A phenylalanine marked the binding site on the ribonuclease E inhibitor RraB from Ruegeria: its backbone paired with a strand of an 82-residue minibinder, and a binder tyrosine lay against it. All structures and binding outcomes here were computed, not measured.

Target sequence: MKSETYTEPSEALIAENAIIFQRFEENGVDLRQKLSFEFTIEFPSKQDAEAFVDQARALMRSIEADHRLGKSDATLFCDEDEESVDVTYSVSAKAEVRLISMIEQTLGNLAADHGGSECFWEFPDPANAELSVNSVEELKR

Starting binder: MIVHQRVLYVDENGELRQRYKQIEVPDDDDPYVTVYAFSKDNNPLPDVSADIPRDVLKRPGAFVQQNPDGSLIPMYRKRRPR

Predicted structure:
């Protein structure tokens, strides 16, 4: 397998994500720390999703090394209609617009080769995630 | 207001599944909203909940993720695919 380089994001994608990050900051979300970004693509089958992950892992390891990111991990979610499958790639990273856009573009381009949807992303609220975790830890003690 | 909740669960075959819910809650002055967990059979679990700040749930793209362990975490989404 040829080593793949990751994709330069389009300026349109960068501009879109910059507006979205600005809106989060304006609404009180603290973007100055590492966040657990979750990049999600929907695939028409589990086989397509697994083929995507097999190829994405090496790209994500390269991105992690080059950009000093936290650990990434892929998780599959089956739709209630068992044919479609979501893949979520979790990545710990600072909310740097160009970096997040590059990951989104790279995963989206690879996903298209496997019949995947557009890539989107989400992340847990860094402030309120601690509150929820504390409640769960109390229950599990 | 409408609270968007993504419920993650493990089915009887060991596969990770997801369900999306929209839950209407009162628009009042309480600074917190109690969000309840749901079973895989879509029944509310009154003993499993989190109090989440109302202003967090009103942020653009906000939703609540219920993990398979029952934890309830506020999340922010670029856009909803569904």
């Amino acid at each position: 397998m040829k080593s793949e380089t990751y994709t330069e994001p389009s300026e349109a994608l960068i501009a879109e994500n910059a507006i979205i990050f600005q809106r989060f900051e304006e609404n009180g979300v603290d973007l100055r720390q590492k966040l657990s970004f979750e990049f999600t693509i929907e695939f028409p089958s589990k086989q397509d999703a697994e083929a995507f992950v097999d190829q994405a892992r090496a790209l994500m390891r390269s991105i992690e090394a080059d950009h000093r990111l936290g650990k990434s991990d892929a998780t599959l979610f089956c739709d209630e209609d068992e044919e479609s499958v979501d893949v979520t790639y979790s990545v710990s990273a600072k909310a740097e617009v160009r970096l997040i856009s590059m990951i989104e573009q790279t995963l989206g381009n690879l996903a298209a080769d496997h019949g995947g949807s557009e890539c989107f992303w989400e992340f847990p609220d860094p402030a309120n995630a601690e509150l929820s975790v504390n409640s769960v830890e109390e229950l599990k003690r | 207001m409408i609270v968007h909740q993504r419920v993650l669960y493990v089915d009887e075959n060991g596969e990770l599944r997801q369900r999306y819910k929209q839950i209407e809650v009162p628009d009042d002055d309480d600074p917190y909203v109690t969000v309840y967990a749901f079973s895989k059979d879509n029944n509310p679990l009154p003993d499993v909940s989190a109090d989440i700040p109302r202003d967090v749930l009103k942020r653009p793209g906000a939703f609540v993720q219920q993990n398979p362990d029952g934890s309830l975490i506020p999340m922010y989404r670029k856009r909803r695919p569904r």

At the start, the binder's sixth strand and the following loop ran along target Trp121 to Asp125, while its second strand met target Phe77 to Glu80. Each variant was made from the best design up to that point, called the parent sequence.

The Y76R variant was predicted to bind far less strongly than the parent sequence. On the sixth strand, binder Tyr76 had nestled among target Phe24, Val29, Phe123 and Asp125, and hydrogen-bonded to the aspartate. Arginine kept the backbone pairing with Phe123 and formed a salt bridge with Asp125, but lost Val29, and binder Arg59 came away from target Gly28 and Val29. This largely hydrophobic pocket probably suited an aromatic ring much better than a flexible, charged chain. Tyrosine stayed.

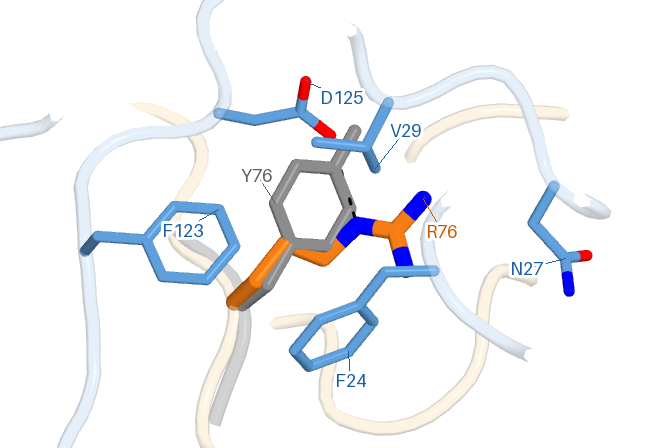
Y76R beside target Phe24, Val29, Phe123 and Asp125, with the old side chain in gray, the new one in orange and target residues in blue. Dashes in these pictures mark polar contacts in a single prediction; the text goes by what most predictions agree on, which may be fewer bonds.

R17L left the binder's modelled hold on the target about as it was. On the second strand, leucine rested on target Cys78 as arginine had, but could not hydrogen-bond to the backbone of target Asp79. Binder Tyr9 gained a hydrogen bond to target Glu80, while binder Arg82 lost its salt bridges to target Glu42 and Asp79. The change was not kept.

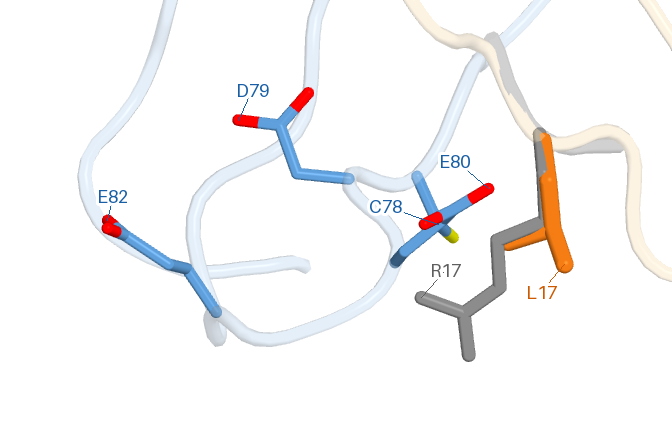
R17L near target Cys78, Asp79, Glu80 and Glu82.

The model suggested that S39T left affinity roughly where it was. Neither serine nor threonine made lasting contact with the target from this binder loop, so the extra methyl group presumably had nothing to act on. Elsewhere, binder Pro81 slipped off target Phe120. The parent sequence stood.

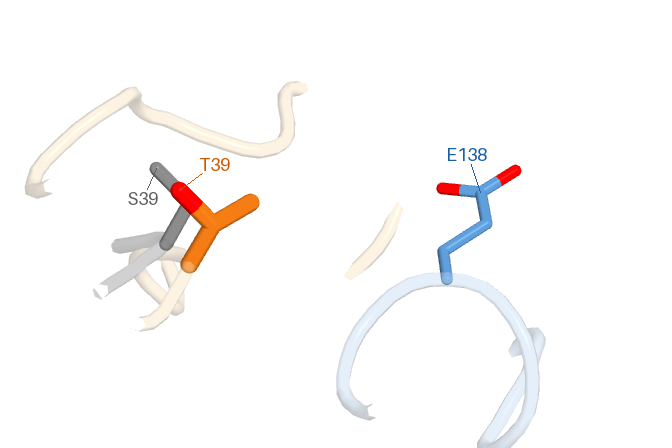
S39T shown with target Glu138.

Carrying P74V, the design was predicted to be a stronger binder than the parent sequence. Like proline, valine lay against target Asp125 and paired with its backbone from the sixth strand. Proline had simply leaned on target Asn128, whereas the valine backbone hydrogen-bonded to it. Proline lacks an amide hydrogen and fits strands poorly, so restoring that donor with a strand-favoring residue plausibly helped. Farther away, binder Leu45 and Val48 settled onto target Leu139, and binder Asp47 came near the like charge of target Glu138. Binder Arg79 lost its salt bridge to target Glu16, and binder Pro81 left target Phe120. This variant became the parent sequence.

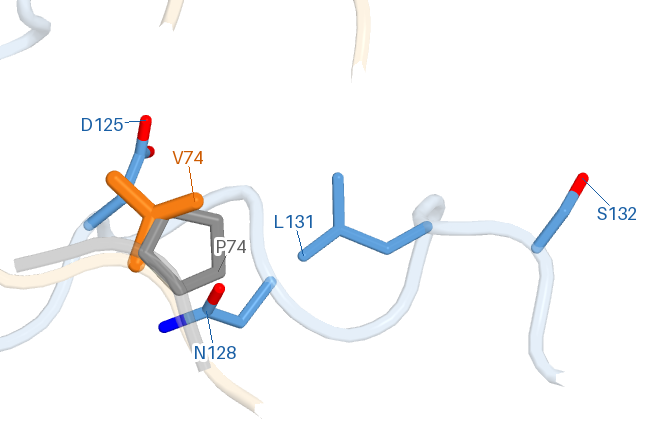
P74V beside target Asp125, Asn128, Leu131 and Ser132.

The L72I substitution was about neutral for predicted affinity and was dropped. Either isomer only grazed target Leu131 from the sixth strand, so moving the branch point probably buried little. Binder Gln18 lost a hydrogen bond to target Asp79, and binder Leu45 lost touch with target Leu139.

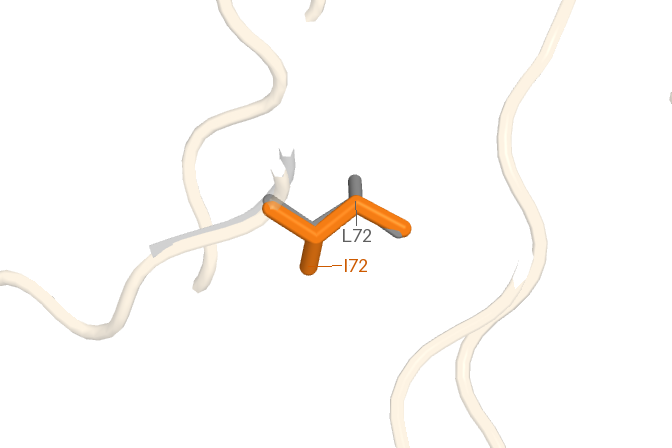
L72I, with no target residue close enough to be drawn.

D47S against the parent sequence was a tie in computed binding. Serine removed the negative charge that this binder loop held near target Glu138 and hydrogen-bonded to the glutamate instead. The exchange looked favorable, and the contacts did not explain why it brought no gain. Aspartate stayed.

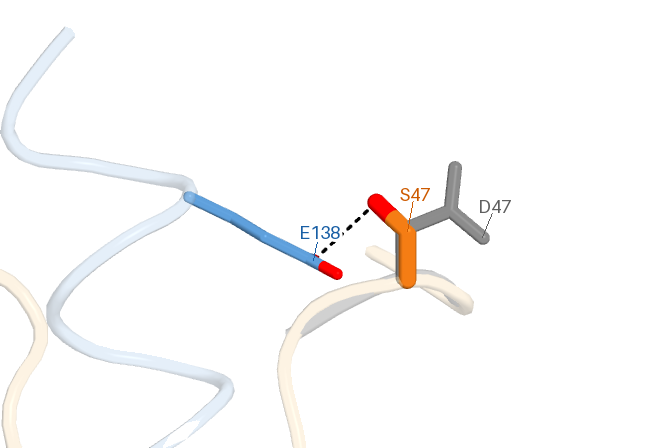
D47S near target Glu138.

The S71V variant was expected to bind about as strongly as the parent sequence. On the sixth strand, valine sat against target Val136, which serine had only brushed, but binder Leu45 left target Leu139. One hydrophobic contact may have offset the other, and the change was set aside.

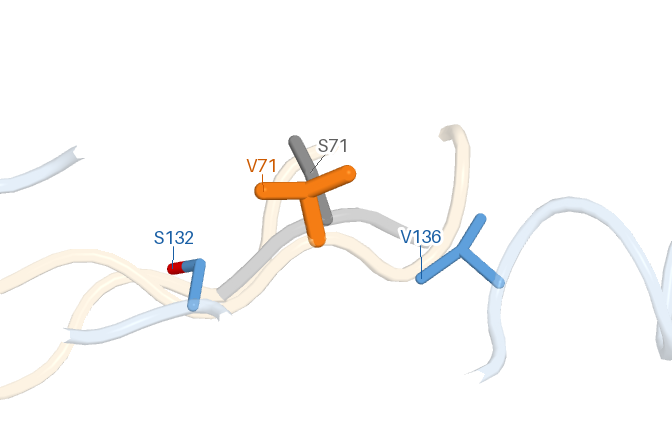
S71V with target Ser132 and Val136.

E15W left the predicted grip on the target much the same. Binder Glu15, on the second strand, had formed a salt bridge with target Lys46, whereas tryptophan lay against that lysine and target Cys78. Binder Arg17 reached target Glu82, and binder Asp51 lost its backbone pairing with target Ser132. The added surface seemed only to make up for the lost polar bonds, so glutamate remained.

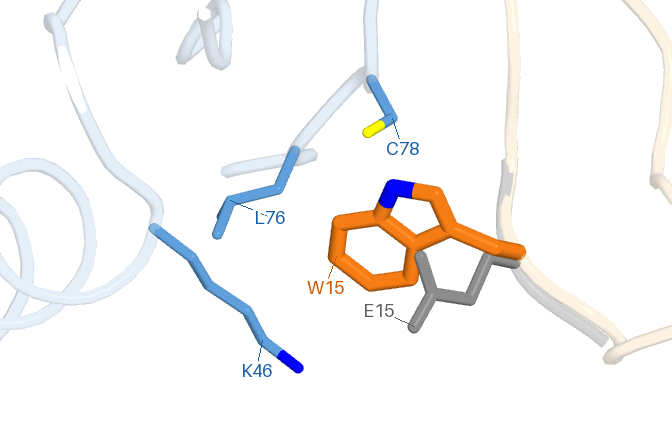
E15W beside target Lys46, Leu76 and Cys78.

According to the model, D47E left affinity about where it had been. The longer acid no longer sat close to target Glu138, but found no lasting partner. Binder Pro53 and Val56 met target Leu131, while binder Leu45 left target Leu139 and binder Ser49 lost its hydrogen bonds to target Asn134. The change was not carried forward.

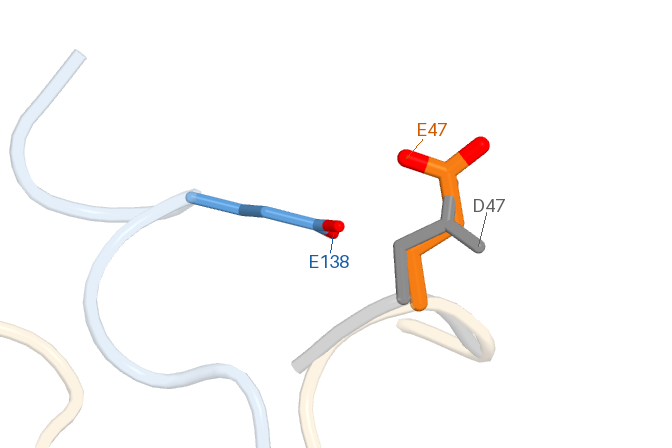
D47E shown with target Glu138.

With L16M, the binder was predicted to be little different from the parent sequence. Methionine reproduced both roles of leucine on the second strand, covering target Phe77 and pairing with the backbone of target Cys78, which likely explained the tie. Binder Leu45, Asp47 and Ser49 lost contacts with target Leu139, Glu138 and Asn134, respectively. Leucine stayed.

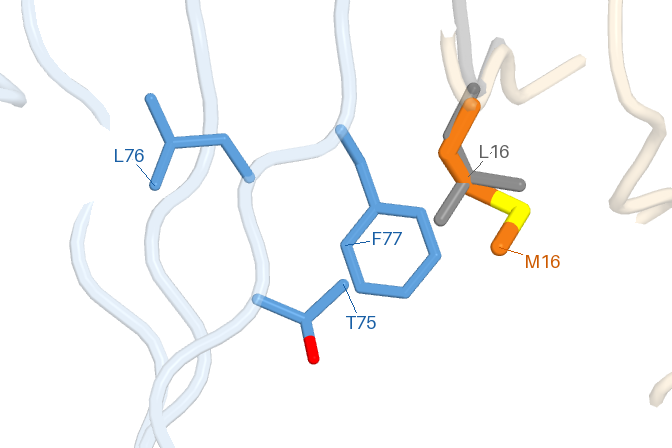
L16M beside target Thr75, Leu76 and Phe77.

The R17E substitution was essentially neutral for modelled affinity. Glutamate still touched target Cys78 but gave up arginine's hydrogen bond to the target Asp79 backbone, and the same distant contacts lapsed as with L16M. That a charge reversal was tolerated beside this acidic stretch suggested that charge mattered little here. The parent sequence was retained.

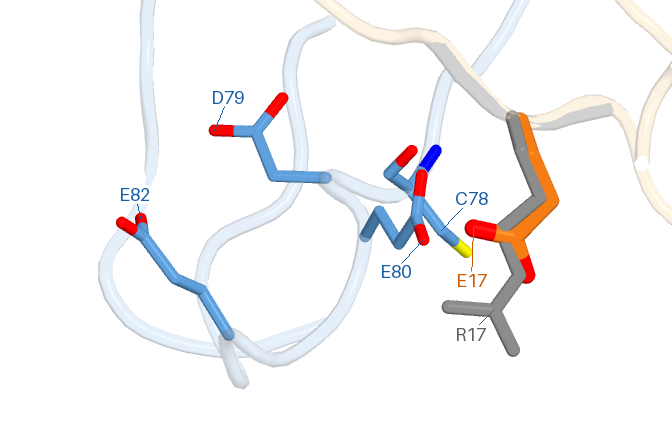
R17E near target Cys78, Asp79, Glu80 and Glu82.

L16V and the parent sequence came out level in predicted binding. The smaller valine still reached target Phe77 and kept the backbone bond to target Cys78, so the position appeared to accept hydrophobic side chains of several shapes. Binder Leu45 parted from target Leu139, and binder Asp51 from target Ser132. The change was dropped.

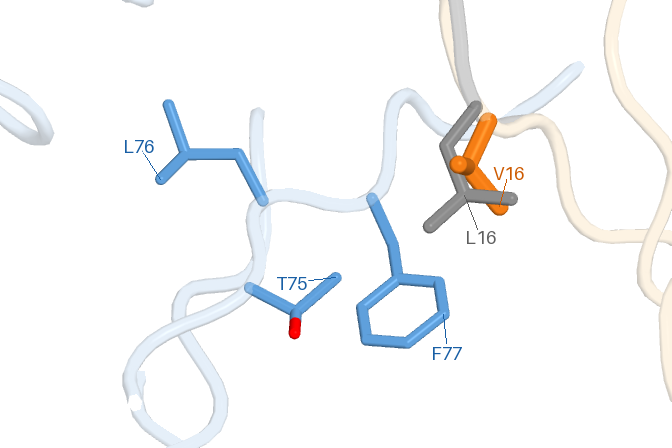
L16V beside target Thr75, Leu76 and Phe77.

The S49V variant bound about as strongly as the parent sequence in the model. On the fourth strand, binder Ser49 had hydrogen-bonded to target Asn134 through both backbone and side chain, whereas valine merely skimmed target Asn134 and Ser135. Binder Pro53 met target Leu131, while binder Leu45, Asp47 and Asp51 drew away from their target neighbors. The bonds made by binder Ser49 seemed dispensable, but valine offered no advantage and was not kept.

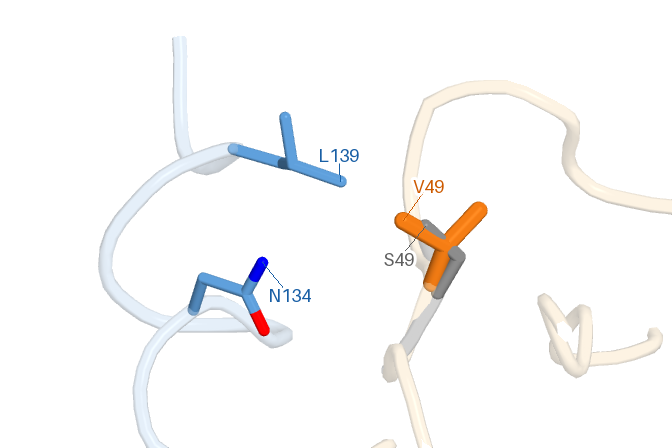
S49V with target Asn134 and Leu139.

D69V left the computed hold neither clearly tighter nor looser. Aspartate in this binder loop had made only glancing contact with target Val136, Leu139 and Lys140, and valine just brushed Leu139, probably too lightly to benefit from being hydrophobic. Binder Val48 came off Leu139, and binder Asp51 unpaired from target Ser132. Aspartate remained.

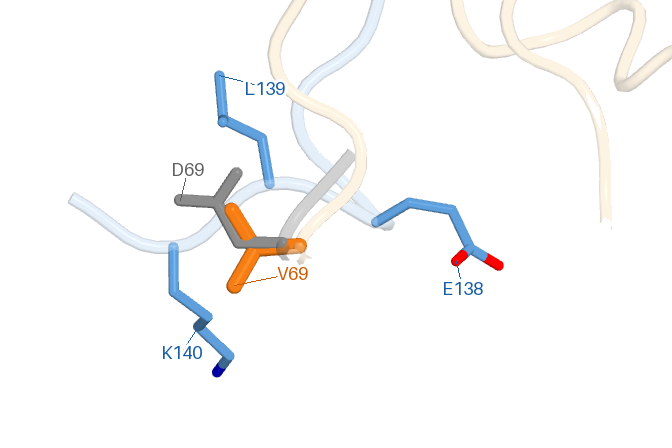
D69V near target Glu138, Leu139 and Lys140.

The model suggested that R17V left affinity higher than before. Valine gave up the hydrogen bond to the target Asp79 backbone but lay against target Glu80 as well as Cys78. Leucine and glutamate had only tied here, so neither hydrophobicity nor removal of the positive charge seemed sufficient. More likely, the compact β-branched side chain steadied the second strand and fitted closely against Glu80. This variant became the parent sequence, with P74V retained.

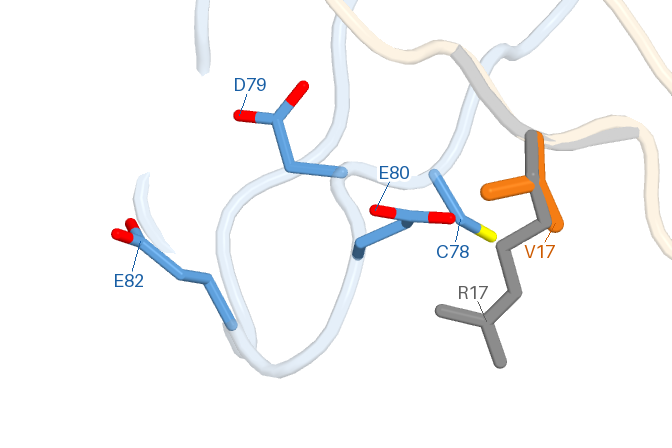
R17V near target Cys78, Asp79, Glu80 and Glu82.

Carrying D47N, the design was expected to bind much like the parent sequence. In this parent, binder Asp47 only skirted target Asn134, Ser135 and Glu138. The uncharged asparagine settled against Glu138, apparently too peripheral a contact to matter, and was not adopted.

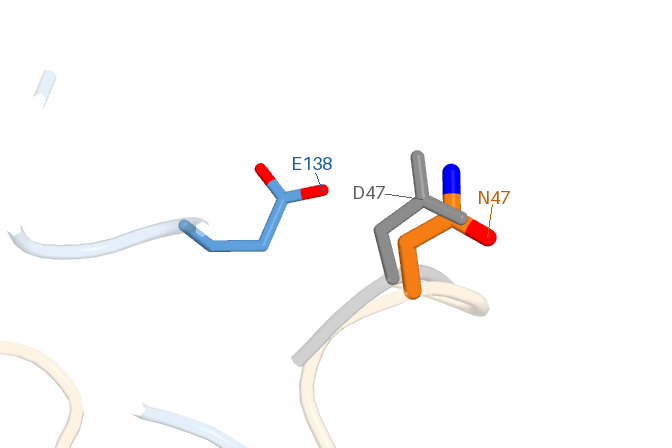
D47N beside target Glu138.

The A50V substitution had no clear effect on predicted affinity. On the binder's fourth strand, alanine had scarcely reached target Ser132, while valine rested on target Leu131. The contacts did not reveal why this hydrophobic pairing gave no benefit. Alanine stayed.

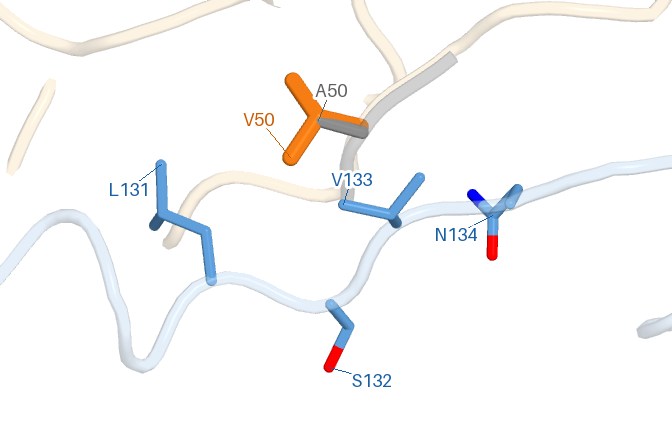
A50V with target Leu131, Ser132, Val133 and Asn134.

D47S, now compared with the parent sequence containing R17V, was again a tie in modelled binding. Serine replaced aspartate's faint contacts with a hydrogen bond to target Glu138. As before, that bond seemed to count for little, and the change was not kept.

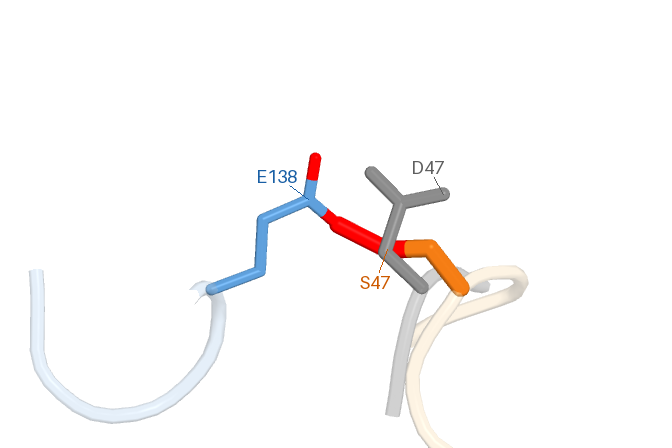
D47S shown with target Glu138.

The best design overall was R17V+P74V, which had a confidently modelled interface and was predicted to bind far better than the starting binder.

Final binder: MIVHQRVLYVDENGELVQRYKQIEVPDDDDPYVTVYAFSKDNNPLPDVSADIPRDVLKRPGAFVQQNPDGSLIVMYRKRRPR

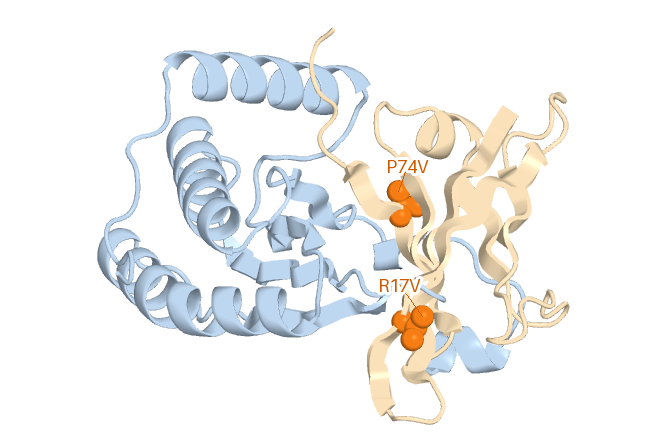
The whole final complex, with the target in pale blue, the binder in pale orange and the side chains changed by R17V+P74V as orange spheres.

Overall, the predictions favored a binder that paired backbones with two stretches of the target and carried a strand-friendly valine at each. Along target Trp121 to Asp125, that meant binder Val74 in place of proline, Met75 across target Glu122 to Pro124, and an aromatic Tyr76 among target Phe24, Val29 and Phe123. Basic binder residues complemented the surrounding acids, although none of these was varied: Arg6 and Arg77 met target Glu122, Arg59 met target Asp125, and Lys78 met target Glu16 and Glu104. Along target Phe77 to Glu80, the predictions favored valine at binder position 17 and accepted leucine, methionine or valine at position 16 to cover Phe77. Side-chain changes facing target Leu131 to Lys140 brought no predicted gain, even when they added a contact or relieved a like charge. The change to avoid was trading the ring of binder Tyr76 for arginine, despite the salt bridge it offered.